# A minibinder against an Acidithiobacillus CZB domain-containing protein

Target sequence: PAHVIEKDAEEYCHLGLWLRGEGKQRFGATPQFTRLLTRHERIHQISRAAKLHFDAGDADGAMEQGKLLDMENGLLLTELLAITVNHHQREGTRNFFS

Starting binder sequence: NSMQDVLNAIEAFMNFPMDTEDQVFLSKLSPKKRRKILRAFKKKQKKRVRRVAVRILKANSGKSSKKEQRELIRAIDRKLRSL

In silico complex, binder last:
């Protein structure tokens, strides 16, 4: 299907759906999850900025925003896995080392 | 279960860049070139996911057995291959 530009991307992307659904249900009471939400929103803001630069013909600006996006994407992944992996390790330790 | 939480989060992360409107600027390329670039990006992201997971497990080395850590990495590898 043809790609469509959507203004609500952060609400309905696959990660956004997880954050509002199972992620929130499982981890929503933690400050780490709040940081994750903030970074997810920031990533969408950077994405929109990159598109604006591209549409304006500013390739250098778009590339600069793309580099920032890559860095923020890495930080998001680290925070996401820290929350879920740490929880998994606590569940495994509780069940098998006492 | 908590293993599935990890795998579901990975899947959500892996689909995040592919569903965003940011791929619009790639639309100026031929469909073949766009698919090649996106495939390369996906491969890079899979490597990043695995690397970050390993780093977290190493940072937490005393919190679970080596067997459990290997089992998690194997599950992650299997999940990434399916994506």
């Amino acid at each position: 299907p043809a790609h469509v530009i959507e203004k609500d991307a952060e609400e309905y992307c696959h990660l956004g759906l997880w954050l509002r659904g199972e992620g929130k249900q499982r981890f929503g009471a933690t400050p780490q999850f709040t940081r994750l939400l903030t970074r997810h929103e920031r990533i969408h803001q950077i994405s929109r900025a990159a598109k604006l630069h591209f549409d304006a013909g500013d390739a250098d600006g778009a590339m600069e925003q793309g580099k920032l996006l890559d860095m923020e994407n890495g930080l998001l992944l680290t925070e996401l896995l820290a929350i879920t992996v740490n929880h998994h390790q606590r569940e495994g330790t509780r069940n098998f080392f006492s | 279960n908590s293993m599935q939480d990890v795998l579901n989060a990975i899947e959500a992360f892996m689909n995040f860049p592919m569903d965003t409107e940011d791929q619009v600027f790639l639309s100026k390329l031929s469909p073949k070139k766009r698919r090649k670039i996106l495939r390369a990006f996906k491969k890079k992201q899979k490597k990043r996911v695995r690397r970050v997971a390993v780093r977290i497990l190493k940072a937490n080395s005393g919190k679970s057995s080596k067997k459990e850590q290997r089992e998690l990495i194997r599950a992650i590898d299997r999940k990434l291959r399916s994506l």

The site on this CZB domain-containing protein was mostly helical, with a hydrophobic core of Leu15, Trp18, Leu76, Leu77, Leu80, Leu81 and Val85 and a polar rim including Arg26, Asp70 and His88. The 83-residue binder laid its first helix along the core, with its second helix alongside. All structures and outcomes here were predicted by computation, and none was measured.

Each candidate was made from the best design so far, the parent. Replaced residues are always the binder's, and the partners they touch are the target's.

## The first helix and its flanks

The first candidate carried Ser2→Asp. The serine had hydrogen-bonded to target His88 and rested against Glu91. The replacement weakened the predicted interaction. Aspartate gained a salt bridge to Arg26 and a hydrogen bond to His87, but sat close to Glu91, where repulsion may have outweighed those gains.

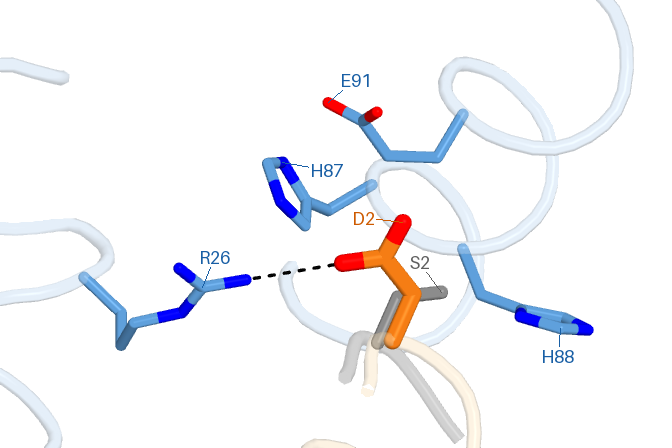
Ser2→Asp, with the old side chain gray, the new one orange, and target Arg26, His87, His88 and Glu91 blue. Each close-up shows one of several predicted models, with close polar atoms joined by dashes; the discussion ignores those that don't recur across predictions.

Val24→Met and Phe25→Tyr changed first-helix residues that had no stable partners. This variant showed essentially unchanged predicted binding and was not kept. Methionine reached target Lys51 and Phe54, apparently to little benefit, while tyrosine stayed unengaged.

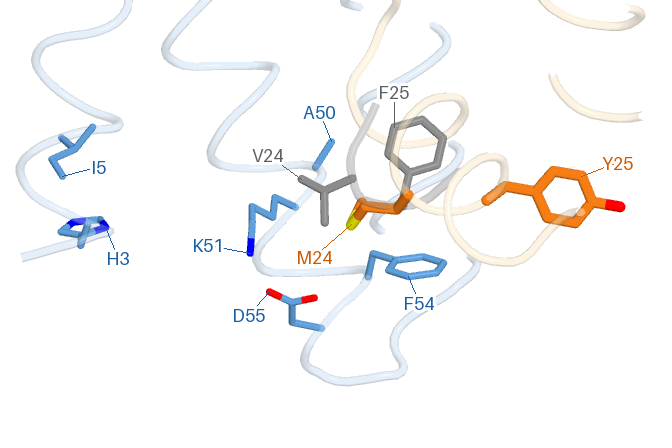
Val24→Met and Phe25→Tyr near target Ala50, Lys51 and Phe54.

Thr20→Ile came with Lys44→Tyr in the second helix. The threonine had made no lasting contact, and the lysine had formed a salt bridge with target Asp70. The pair was predicted to strengthen binding and became the parent. Ile20 packed against target Val4, Tyr44 leaned on Asp70 and hydrogen-bonded to it, and binder Val24 now met Lys51. Added nonpolar contact plausibly helped, though neither replacement was tested alone.

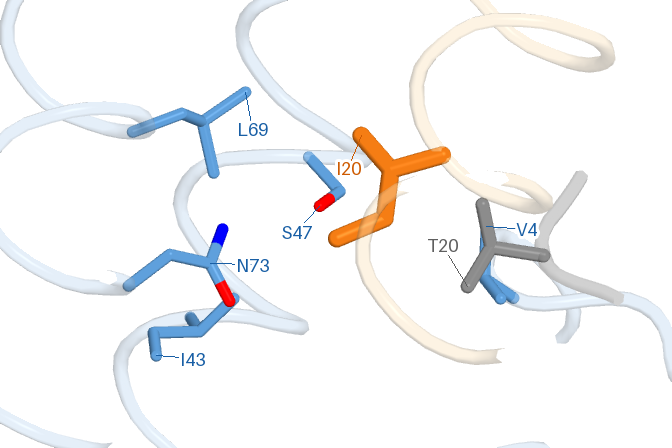
Thr20→Ile, with the old binder laid onto the new pose, near target Val4, Ile43 and Leu69.

Val24→Gln and Ile56→Met altered a valine now touching target Ala50 and Lys51, and a second-helix isoleucine lying on Leu81, Ala82 and Val85. Predicted affinity went down. Methionine kept the same partners, whereas glutamine disengaged and binder Lys28 left Phe54. That points toward position 24 without isolating it.

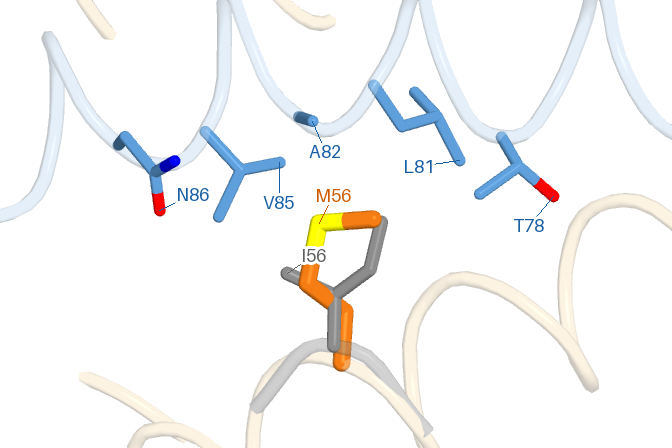
Ile56→Met beside target Leu81, Ala82 and Val85.

## Along the hydrophobic core

Val6→Thr replaced a first-helix side chain nestled against target Thr84 and Val85. The binder lost predicted affinity. Threonine only grazed these residues and Leu81. It is nearly valine's shape, so the likely cost was placing a hydroxyl where a methyl group had met a largely nonpolar surface.

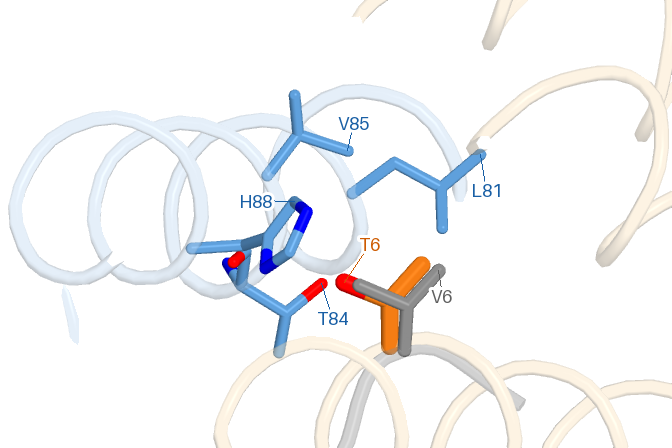
Val6→Thr with target Leu81, Thr84, Val85 and His88.

One turn along, Ala9→Gln changed a residue seated on target Trp18 and Leu80. Introducing it sharply lowered modelled binding. Glutamine retained both partners and hydrogen-bonded to Thr84, but binder Ser2, Met3 and Ile10 lost packing against Glu91, His88 and Leu81, respectively. The long polar side chain probably disturbed the seating of the helix.

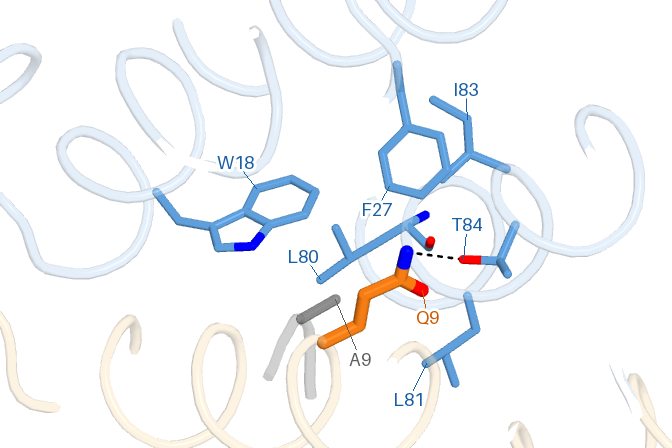
Ala9→Gln among target Trp18, Leu80 and Thr84.

Pro17→Ser removed a first-helix proline that only brushed target Asn73. It strengthened the predicted interaction and joined Ile20 and Tyr44 in the parent. Serine itself found no regular partner, but binder Asn8, Ile20 and Val24 gained packing against Glu22, Leu69 and Ser47, respectively, while Tyr44 lost its packing against Asp70. Proline lacks the amide hydrogen needed for helical hydrogen bonding, so removing it may have let the helix settle better.

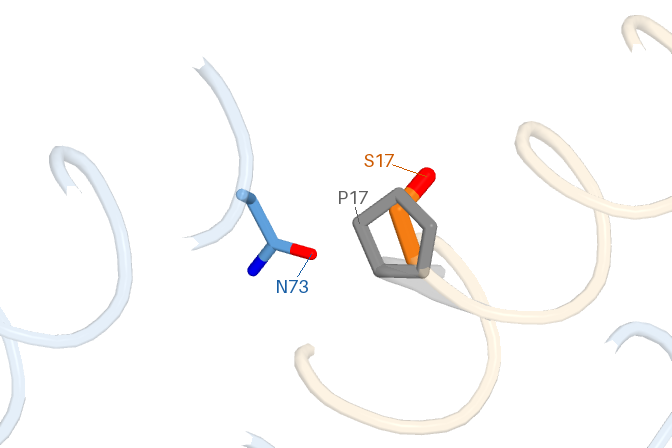
Pro17→Ser near target Asn73.

## Around the rim

Lys28→Trp and Leu72→Met changed a loop residue lying on target Phe54 and a third-helix residue touching Val85 and His88. The variant showed about the same computed binding, and the parent stood. Tryptophan found no stable contact and methionine kept only His88, suggesting that the lost contacts mattered little.

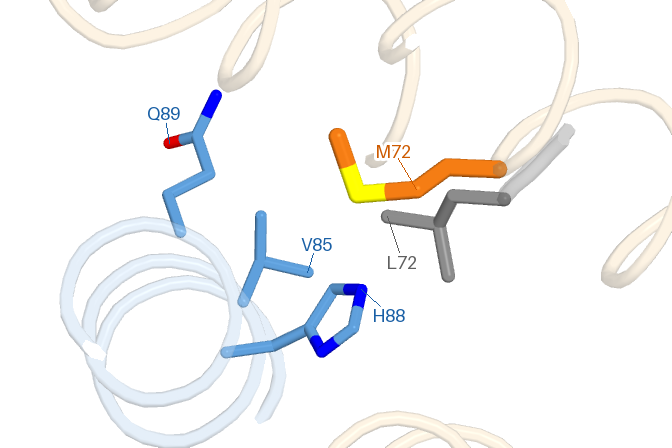
Leu72→Met beside target Val85, His88 and Gln89.

Asp5→Asn was paired with Phe25→Tyr. The aspartate had formed a salt bridge with target Arg26, close to Glu22, and the phenylalanine now lay against Ala50, Gly66 and Leu69. Binding was predicted to stay level. Asparagine hydrogen-bonded to Glu22, and tyrosine to the backbone of Ala62 and Gly66. Neutralizing position 5 removed both an attraction and a repulsion, which may have cancelled.

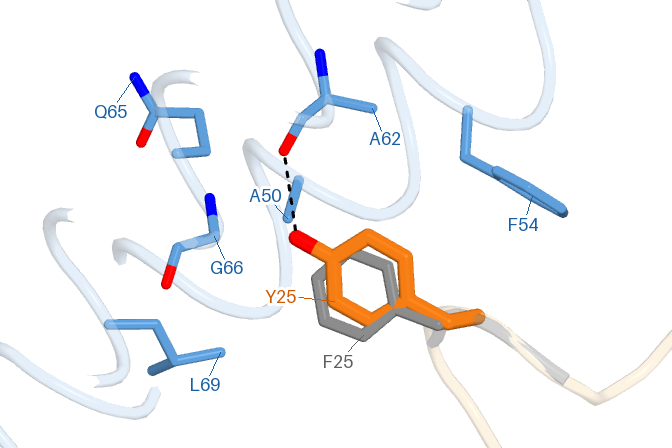
Phe25→Tyr among target Ala50, Ala62, Gly66 and Leu69.

Met3→Asn came with Arg48→Gln. Met3 had held target His88 through packing and a backbone hydrogen bond, while Arg48, in the second helix, had paired with Asp70 and lain across Gly74 and Leu77. Predicted affinity stayed about the same. Both new residues made only glancing contact, and binder Tyr44 lost its hydrogen bond to Asp70. The contacts do not explain why this cost so little.

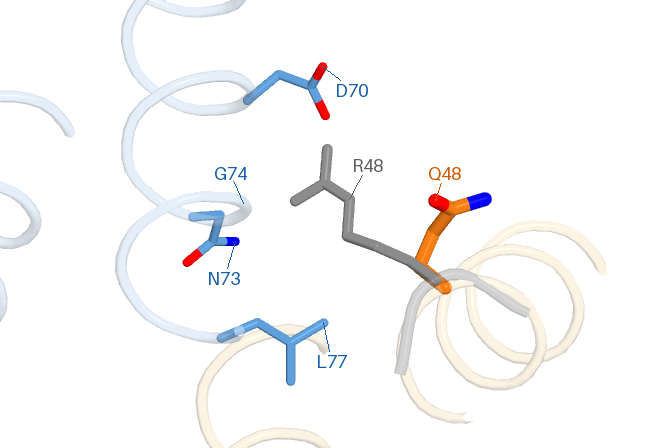
Arg48→Gln with target Asp70, Gly74 and Leu77.

## The second helix and the target's amino terminus

Ile56→Thr shortened the side chain covering target Leu81, Ala82 and Val85. The binder kept its predicted affinity. Threonine touched only Val85, but neighboring binder Leu57 picked up Gln89, perhaps compensating.

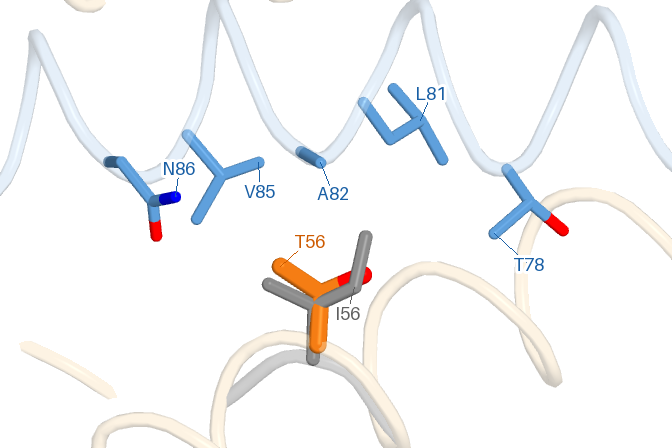
Ile56→Thr beside target Leu81, Ala82 and Val85.

Asn60→Tyr and Glu68→Ser replaced a second-helix asparagine hydrogen-bonded to target Asn86 and Gln89, and a third-helix glutamate that skimmed Gly92. Introducing them left modelled binding intact. Tyrosine lay against Gln89 and Arg90 and hydrogen-bonded to Thr93, while serine hardly reached the target. One set of edge contacts seems to have substituted for another.

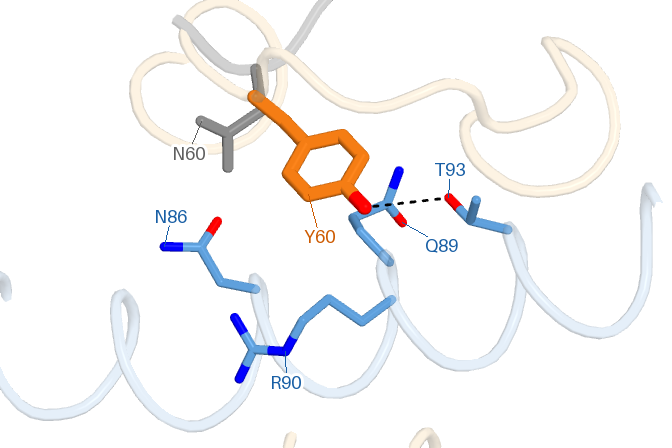
Asn60→Tyr with target Asn86, Gln89, Arg90 and Thr93.

Met3→Gln and Ile20→Ala changed the methionine on target His88 and the isoleucine on Val4 and Leu69. Together they left the predicted interaction much as it was. Glutamine preserved the backbone hydrogen bond, and alanine still touched Val4. New hydrogen bonds from binder Asp19 to target His3 and the Val4 backbone may have offset the reduced packing.

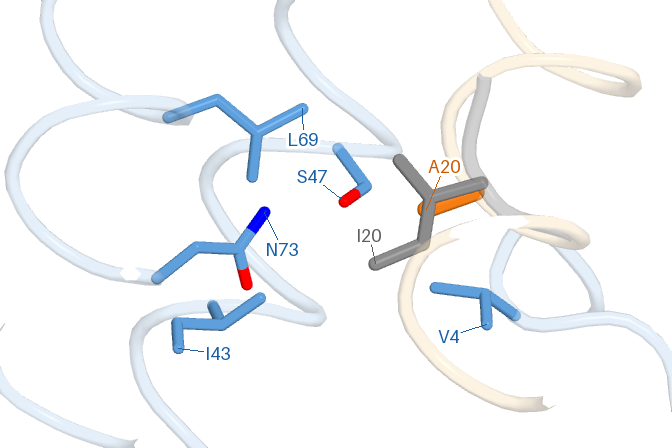
Ile20→Ala near target Val4, Ile43 and Leu69.

Ile20→Leu and Ile56→Lys revisited the isoleucine on target Val4 and Leu69 and the one on Leu81, Ala82 and Val85. The variant showed no real change in predicted binding. Leucine kept only Val4, while lysine kept its predecessor's partners and added Thr78, presumably using its hydrocarbon stem as a nonpolar surface.

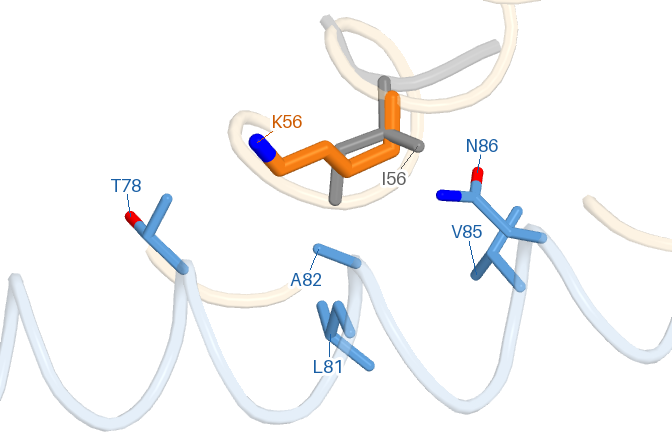
Ile56→Lys beside target Thr78, Leu81, Ala82 and Val85.

## The first helix and the adjoining loop

Asp5→Trp replaced the aspartate paired with target Arg26 near Glu22. It was predicted to leave binding unchanged. The indole spread over Glu22, Arg26 and His87, so broader packing and relief of repulsion may have made up for the salt bridge.

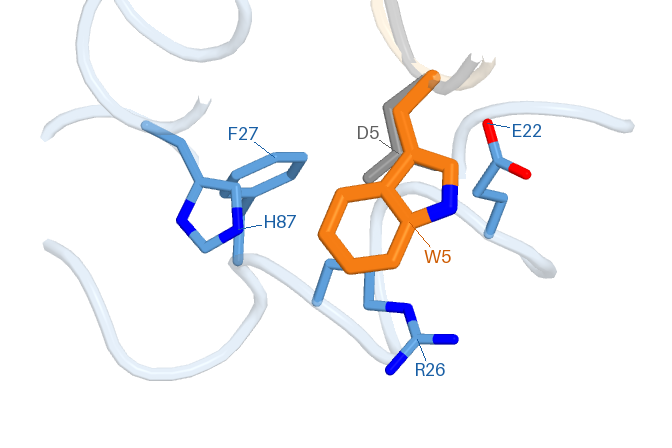
Asp5→Trp among target Glu22, Arg26, Phe27 and His87.

Ser27→Lys and Asn60→Thr changed a loop serine hydrogen-bonded to target Lys51 and the asparagine bonded to Asn86 and Gln89. Predicted affinity held steady. The new lysine had no consistent partner, and threonine retained only Gln89. Such peripheral hydrogen bonds probably gain little over bonds to water.

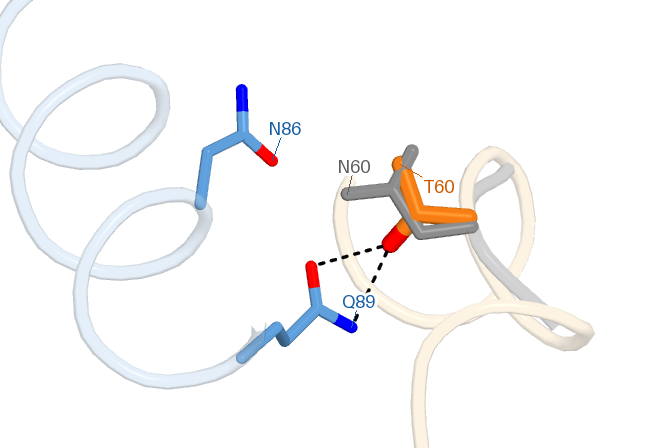
Asn60→Thr with target Asn86 and Gln89.

Asn1→Gln and Ala9→Val altered the unengaged first residue and the alanine on target Trp18 and Leu80. The binder retained its computed affinity. Gln1 brushed Arg26, and valine kept alanine's partners and added Thr84, although binder Ala12 lost Trp18. Position 9 apparently had room for a compact nonpolar group, despite its poor tolerance of glutamine.

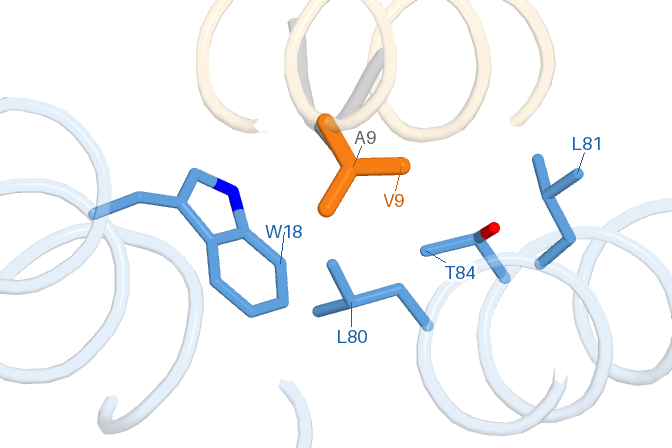
Ala9→Val among target Trp18, Leu80 and Thr84.

Asn15→Ser and Leu38→Lys changed a residue resting on target His14 and a second-helix leucine with no lasting contact. Introducing them left expected binding about the same. Serine still touched His14 and lysine stayed off the target, which probably accounts for the indifference.

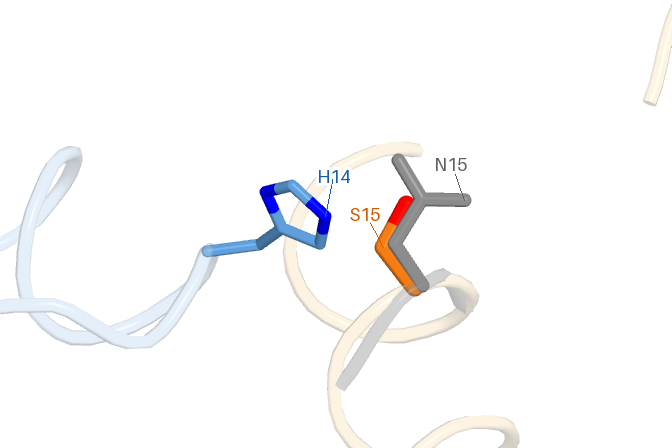
Asn15→Ser beside target His14.

Ser27→Gly removed the loop side chain at the position hydrogen-bonded to target Lys51. The predicted interaction was essentially unaffected. Glycine made no stable contact, supporting the inference that this bond was dispensable.

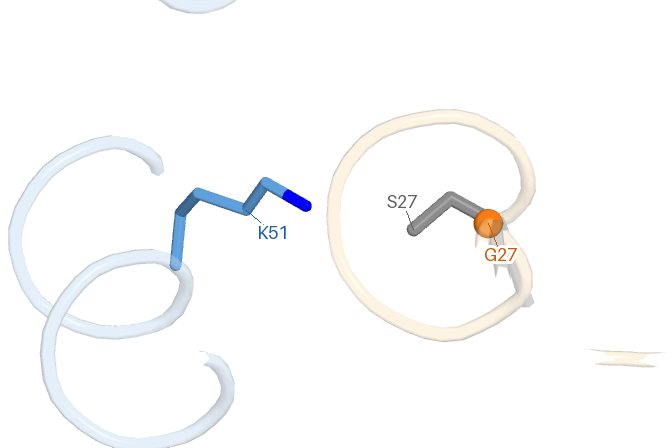
Ser27→Gly near target Lys51.

## The whole interface

The best design overall carried Pro17→Ser, Thr20→Ile and Lys44→Tyr. It was predicted to bind better than the starting design, with a confidently modelled interface.

Final binder sequence: NSMQDVLNAIEAFMNFSMDIEDQVFLSKLSPKKRRKILRAFKKYQKKRVRRVAVRILKANSGKSSKKEQRELIRAIDRKLRSL

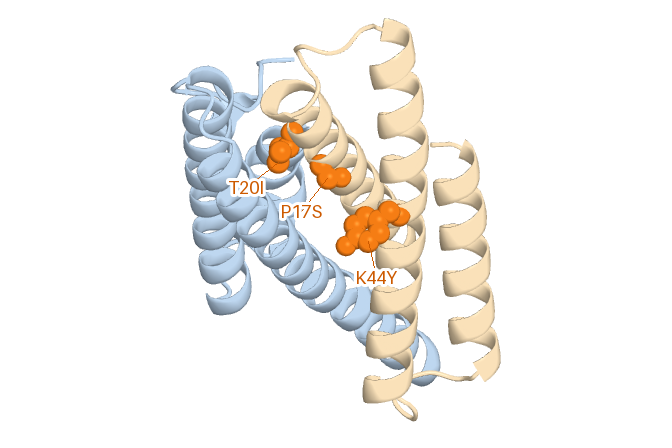
The final complex, with the target pale blue, the binder pale orange, and binder Ser17, Ile20 and Tyr44 as orange spheres.

The predictions favor a well-seated first helix presenting a nonpolar face to the target's core. The clearest preferences were for valine over threonine at binder position 6, against target Thr84 and Val85, and for a small nonpolar residue, alanine or valine, at position 9, against Trp18 and Leu80. Binder Ile10, Ala12, Phe13, Phe16, Val49 and Val52 supplied much of the remaining hydrophobic contact, but they were never varied, so their importance is inferred from the structure.

The predictions also favor serine over proline at position 17, and Ile20 together with Tyr44, although alanine and leucine were tolerated at 20 in paired replacements. Positions 5, 27, 56 and 60 accepted quite different side chains without improvement. The things to avoid are glutamine at 9 above all, a hydroxyl at 6, an acid at 2 beside target Glu91, and the combination of Gln24 with Met56.